User: A tryptophan sits on a loop at the binding site of this target, a YdhG-like domain-containing protein from Larkinella. What does a minibinder need there?

Target: MTVDEYINRQTPEIHRLLDHIRRLILEAAPRIQEKINWGVPFYSHKGQLCYLNPLRSSEVAVDLCFLRGYELTNAQNVLENRGRRTVRSLVIRAGEVNEELIRELLQEAIQLNETSKEKPATFQRKRD

Starting binder, 83 residues: QAYRQSRAERYLRNRLRRLRQARQGGQLTQEQAEELFDDLIDLAAQIQATQGGQDQQLDQLFDEAQQLAEEAQRRLERRRRRQ

A model of the two together, with the target as the first chain:
Amino acid sequence: MTVDEYINRQTPEIHRLLDHIRRLILEAAPRIQEKINWGVPFYSHKGQLCYLNPLRSSEVAVDLCFLRGYELTNAQNVLENRGRRTVRSLVIRAGEVNEELIRELLQEAIQLNETSKEKPATFQRKRD
Amino acid sequence: QAYRQSRAERYLRNRLRRLRQARQGGQLTQEQAEELFDDLIDLAAQIQATQGGQDQQLDQLFDEAQQLAEEAQRRLERRRRRQ
């Protein structure tokens, strides 16, 4: 399945939100790799970058998730941890797409991949 | 490396078992499926950083989680159509 096919299967509201965020990701650097991995749109650029996860348990939103999120500064204090070890993410709701913020986060994540390799990690469980 | 994956796999299989039980009782929620998915990806990111490759047992856990998430979504959509 392609990312286009994945997005076309979504409701119109999620489809539009995914298209918007996808455009920002693909514009952030040349030759970003895009594929469906683990059932979601997954992006890489010299390593794992981010993935998009539609959320439907509440109002329409897409979770923009950074795979090396624990290494990002989170200087804007907008990335959620939610008890995860490595992933940090920003929930983006329809009508609340802050393009400048998203571009800043993407640039830091791209810079991280360009300047350092991912380090080995030991599995840890979430705390209850 | 295999022993670390075994502990992680056992932990996530226990979570899957609880969600299957909730499904059988008609109580599986979209929020529960989304939390399991978050945990699976967080685990996969840790494993890929360590091994640099794909794990077939982890892929199987993702397939099971996706099936539960799709079922939870179909239940939510059926409720919305009735309203």

Reply: That tryptophan is the target's W38. The binder's second helix lies beside it, reaching from target L55 to the loop around R85. All structures and binding effects here are computed predictions, not laboratory measurements. Each step makes swaps in the template, the best design so far.

User: Is the A8->K, I41->K variant an improvement?

Reply: No, it's a predicted setback, without a reliable pose. Binder A8 packs against target F123, and I41 against W38 and Y51. Charged lysines probably suit these aromatic surfaces poorly, though either swap could be responsible.

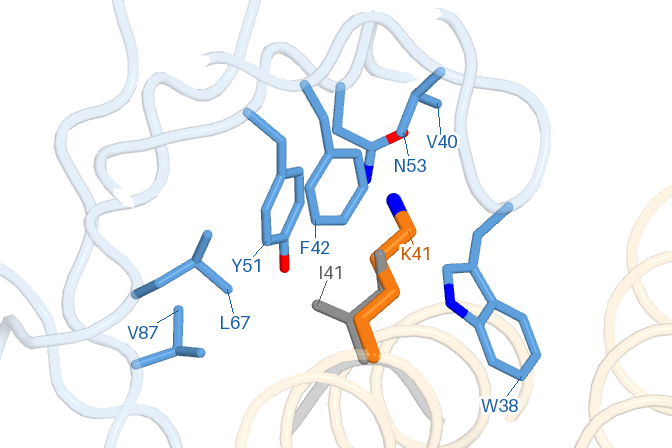
I41->K near target W38 and Y51, with the old side chain gray, the new one orange and target residues blue. Each close-up shows one of several predicted models, with close polar atoms joined by dashes; the description keeps to bonds found in a majority of the models.

User: Evaluate the effect of A45->M on affinity.

Reply: There is no discernible predicted effect. On the second helix, alanine only grazes target L67, while methionine packs against it. Binder Q48 leaves target W38, however, perhaps offsetting the gain.

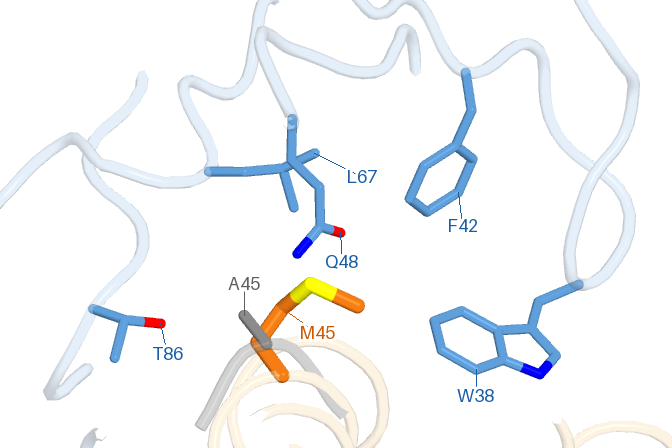
A45->M near target Q48, L67 and T86.

User: Is T50->V an upgrade?

Reply: No, more of a sidegrade in the predictions. This loop threonine only brushes target P120 and A121. Similarly sized valine rests on P120, apparently adding little.

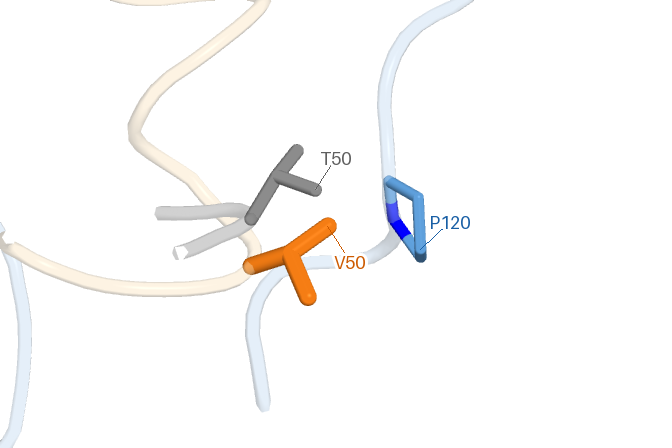
T50->V beside target P120, with the old binder laid onto the new pose.

User: Do I41->V and Q54->P together improve affinity?

Reply: Yes, predicted affinity improves, and both enter the template. The shorter valine keeps target Y51 but gives up W38. Binder position 54 has no steady target contact either way, though proline may stiffen its loop. Neither swap can be credited alone.

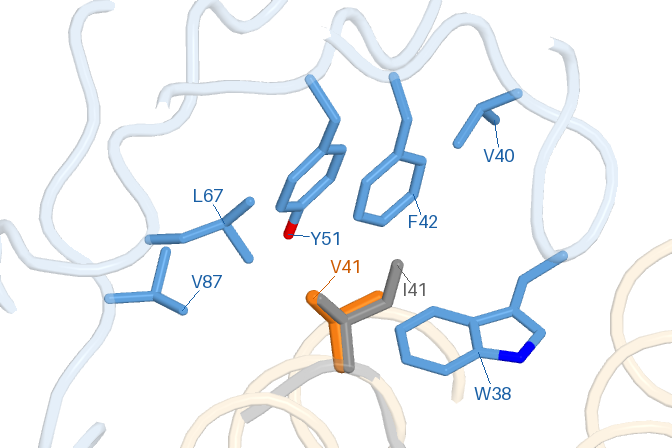
I41->V near target W38, F42 and Y51.

User: Does the Q46->Y variant hold on more tightly?

Reply: Seemingly not; its modelled grip loosens. Glutamine on the second helix only skims the target, whereas tyrosine packs against target A121 and F123. But binder L43 loses F123, and Q30 and E34 lose contacts with target S57, suggesting that the ring disturbs the helix's seating.

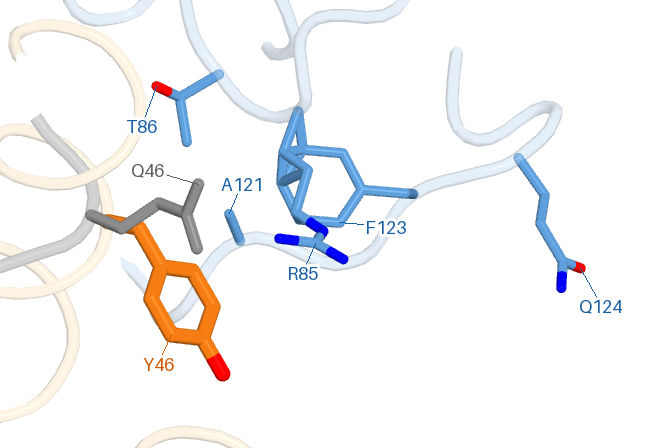
Q46->Y near target R85, A121 and F123.

User: Is D42->F a gain or a loss?

Reply: A large predicted loss, with no dependable pose. Midway along the second helix, the aspartate hydrogen-bonds to the backbone of target R85, T86 and V87, and to the T86 side chain. A phenyl ring cannot make those bonds, which probably anchor the helix.

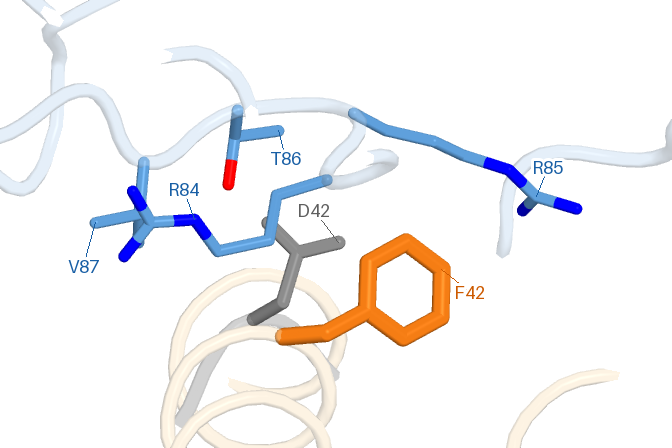
D42->F near target R84 through V87, with the variant laid onto the earlier pose.

User: Is I47->G an improvement?

Reply: No, it's a big predicted setback, leaving the pose uncertain. Binder I47 has no steady target contact, so contacts don't explain this. Glycine may destabilize the end of the second helix.

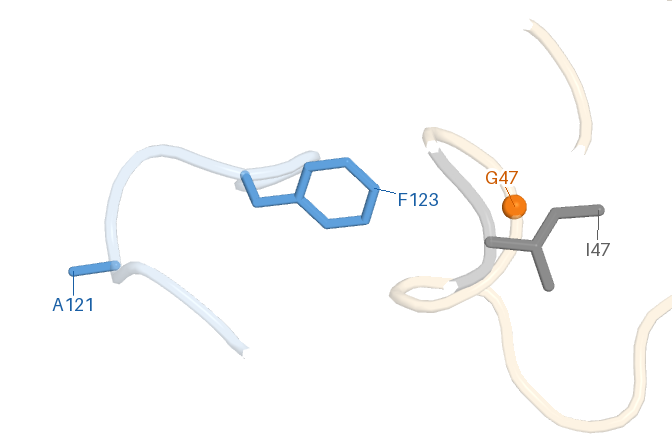
I47->G near target A121 and F123.

User: How do A2->R and Q48->R affect affinity?

Reply: Predicted affinity decreases. Binder position 2 makes no lasting target contact before or after. At loop position 48, glutamine grazes the target's own Q48, while arginine packs against it and E118. The added contact doesn't explain the decline, and either swap may be responsible.

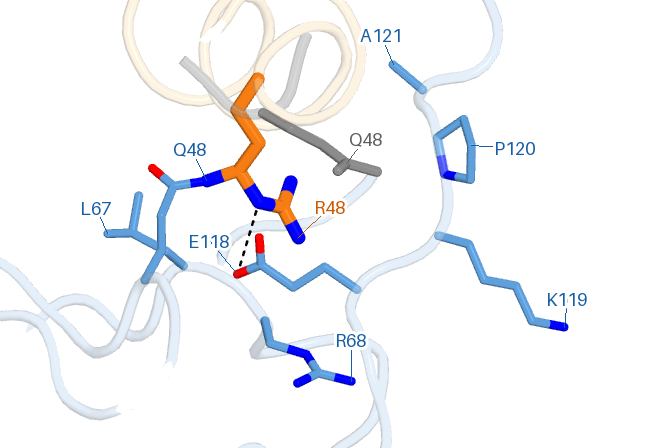
Q48->R near target Q48 and E118.

User: Is D59->N an upgrade?

Reply: Yes, a predicted upgrade, and it joins the template. From the third helix, both side chains hydrogen-bond to target W38, so a neutral amide may simply sit better beside that ring. Binder F37 also gains packing on target W38, V41 on F42, and A45 a backbone hydrogen bond to Q48.

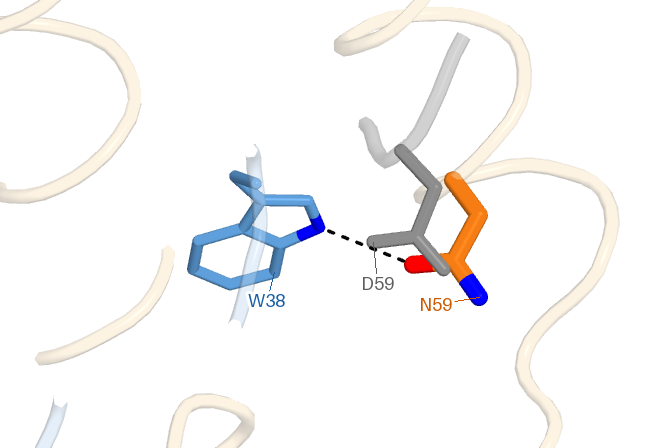
D59->N beside target W38.

User: Does Q46->M improve affinity?

Reply: No, predicted affinity drops sharply. In this template, the glutamine hydrogen-bonds to the backbone of target Q124. Methionine packs on F123 instead, and binder E35 and D39 lose their salt bridges to target K126. As with tyrosine, leaning on F123 seems to cost contacts elsewhere.

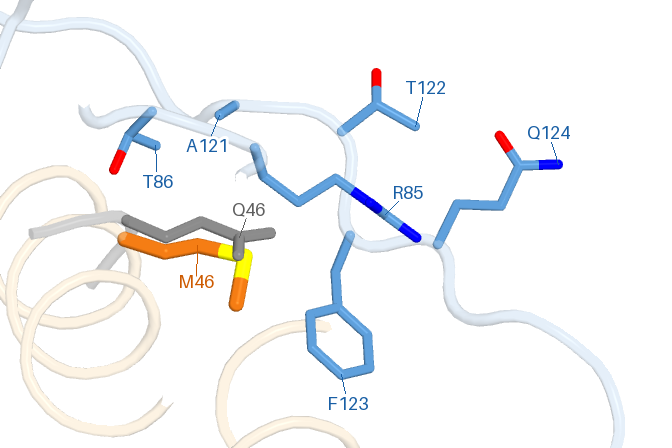
Q46->M near target F123 and Q124.

User: Does A45->M hold on more tightly in this template?

Reply: Seemingly not; its modelled grip loosens. Alanine now packs against target L67 and T86, with its backbone bonded to target Q48. Methionine touches the same residues but lacks that bond. Bulk tolerated earlier may crowd this closer fit.

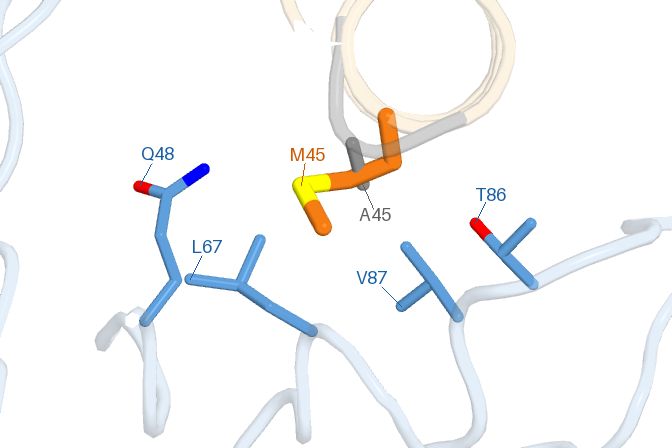
A45->M near target Q48, L67 and T86.

User: Are R15->I and Q66->K together a gain or a loss?

Reply: A large predicted loss. Binder position 15 makes no steady target contact with either residue. Q66, on the third helix, packs against target W38 and hydrogen-bonds to its backbone; lysine hardly reaches it, and the pose shifts. That suggests a cause, although R15->I may contribute.

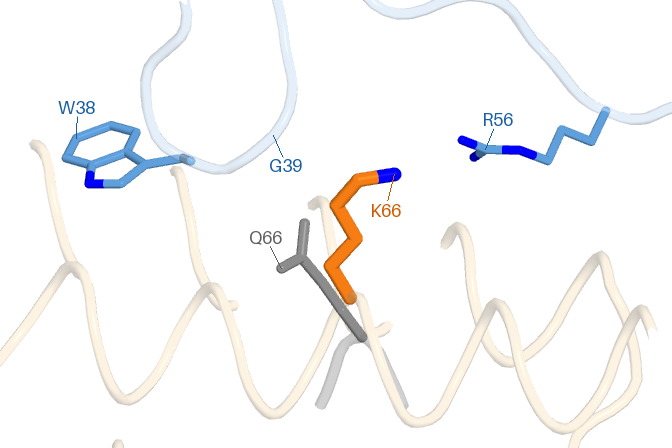
Q66->K near target W38 and G39.

User: Is the Q48->D, A49->L variant an improvement?

Reply: No, it's a predicted step backward. Binder Q48 packs on target E118 and hydrogen-bonds to the K119 backbone. Aspartate, shorter and perhaps repelled by E118, keeps only glancing contact. Leucine at 49 scarcely meets the target, much like alanine. Their separate effects are unknown.

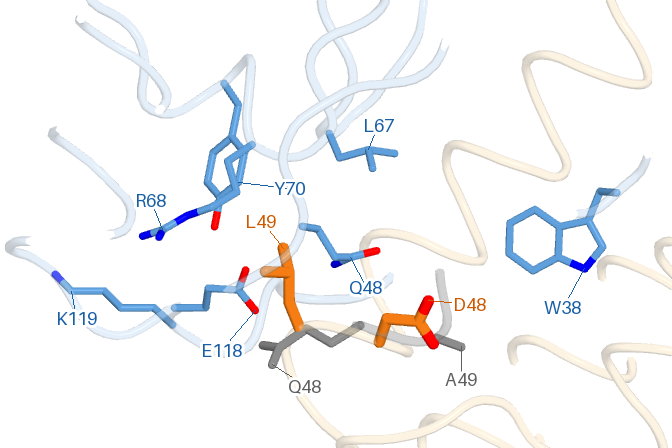
Q48->D and A49->L near target Q48, E118 and K119.

User: Evaluate the effect of E34->N.

Reply: Predicted affinity decreases greatly. Early in the second helix, the glutamate hydrogen-bonds to the backbone of target R56. Asparagine makes no steady contact, probably because it is too short, and binder E35 and D39 lose contacts with target K126.

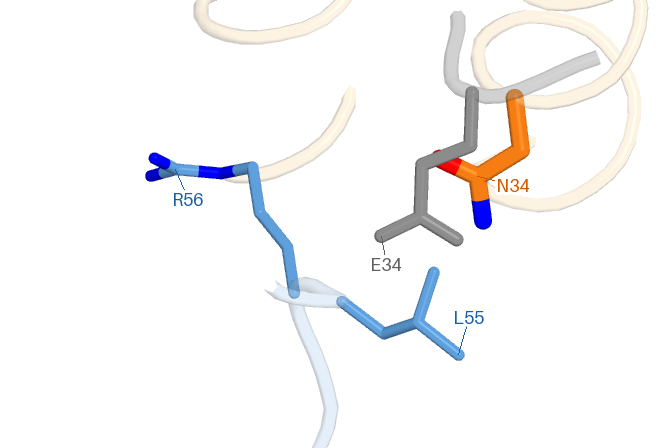
E34->N near target L55 and R56.

User: Is A44->G an upgrade?

Reply: No, a predicted downgrade. The alanine's methyl group rests on target W38, which glycine hardly touches. Binder F37 also leaves that ring, although V41 reaches it. Lost packing and a floppier helix could both matter.

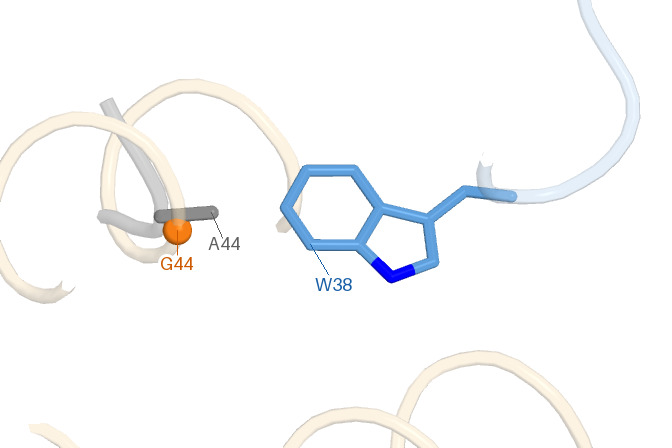
A44->G beside target W38.

User: Does E35->Q improve affinity?

Reply: No, predicted affinity drops. This second-helix glutamate forms a salt bridge with target K126, while neutral glutamine merely brushes R82. Binder D39 loses its bridge to K126 too, so the charge seems useful in this template.

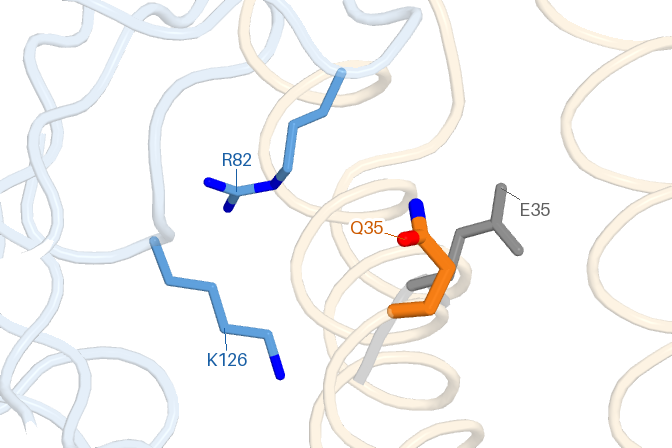
E35->Q near target R82 and K126.

User: Does the T50->D variant hold on more tightly?

Reply: Seemingly yes, by prediction, and it becomes the template. The loop threonine by now packs against target W38, F42 and L67 and hydrogen-bonds to N37 and Q48. Aspartate trades these for a salt bridge with target K35, while binder D42 gains a hydrogen bond to target T86. The charge pairing, unavailable to valine, plausibly explains the gain.

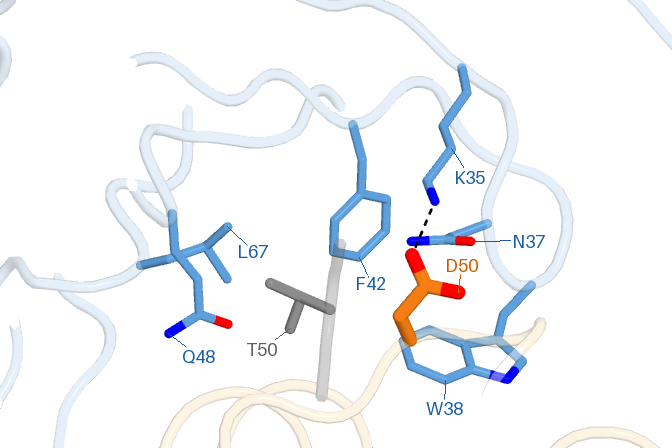
T50->D near target K35, N37 and W38.

User: Which design is best overall?

Reply: The one carrying I41->V, Q54->P, D59->N and T50->D. It is predicted to bind far better than the start, with a confidently modelled interface.

Final binder: QAYRQSRAERYLRNRLRRLRQARQGGQLTQEQAEELFDDLVDLAAQIQADQGGPDQQLNQLFDEAQQLAEEAQRRLERRRRRQ

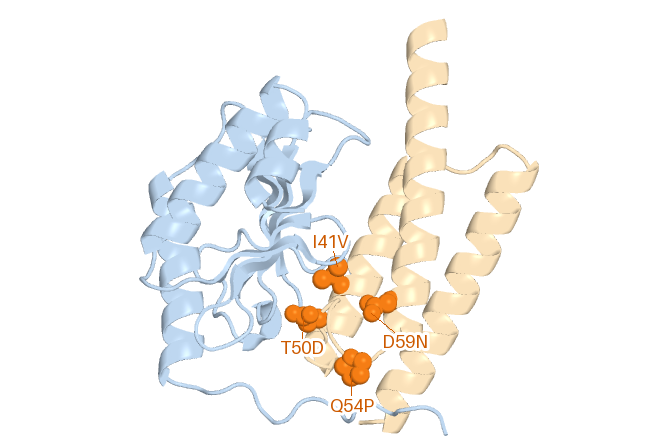
The final complex, with the target pale blue, the binder pale orange and the changed side chains as orange spheres.

User: So what does this target want?

Reply: The predictions favor a helix held by acidic side chains. Binder E34 supplies the length to reach the backbone of target R56 and S57, and D42 bonds to the backbone from target R85 to V87. Binder D38 pairs with target R82, and D50 with K35. Keeping binder E35 acidic is also favored, although its bridge to target K126 is absent from the final model.

Around target W38, the predictions favor nonpolar packing from binder A44 and F62, and a neutral hydrogen bond from N59. Binder V41 offers a modest hydrophobic group to target F42 and Y51, and position 45 does well staying small. Glutamine is favored at binder 46, and less certainly at 48 and 66, which change only in paired swaps.

They argue against glycine at binder 44 or 47, a shortened side chain at 34, a ring at 42, tyrosine or methionine at 46, and possibly lysine against the target's aromatic surfaces. Extra packing alone is no assurance of better predicted binding, especially when it displaces hydrogen bonds or salt bridges.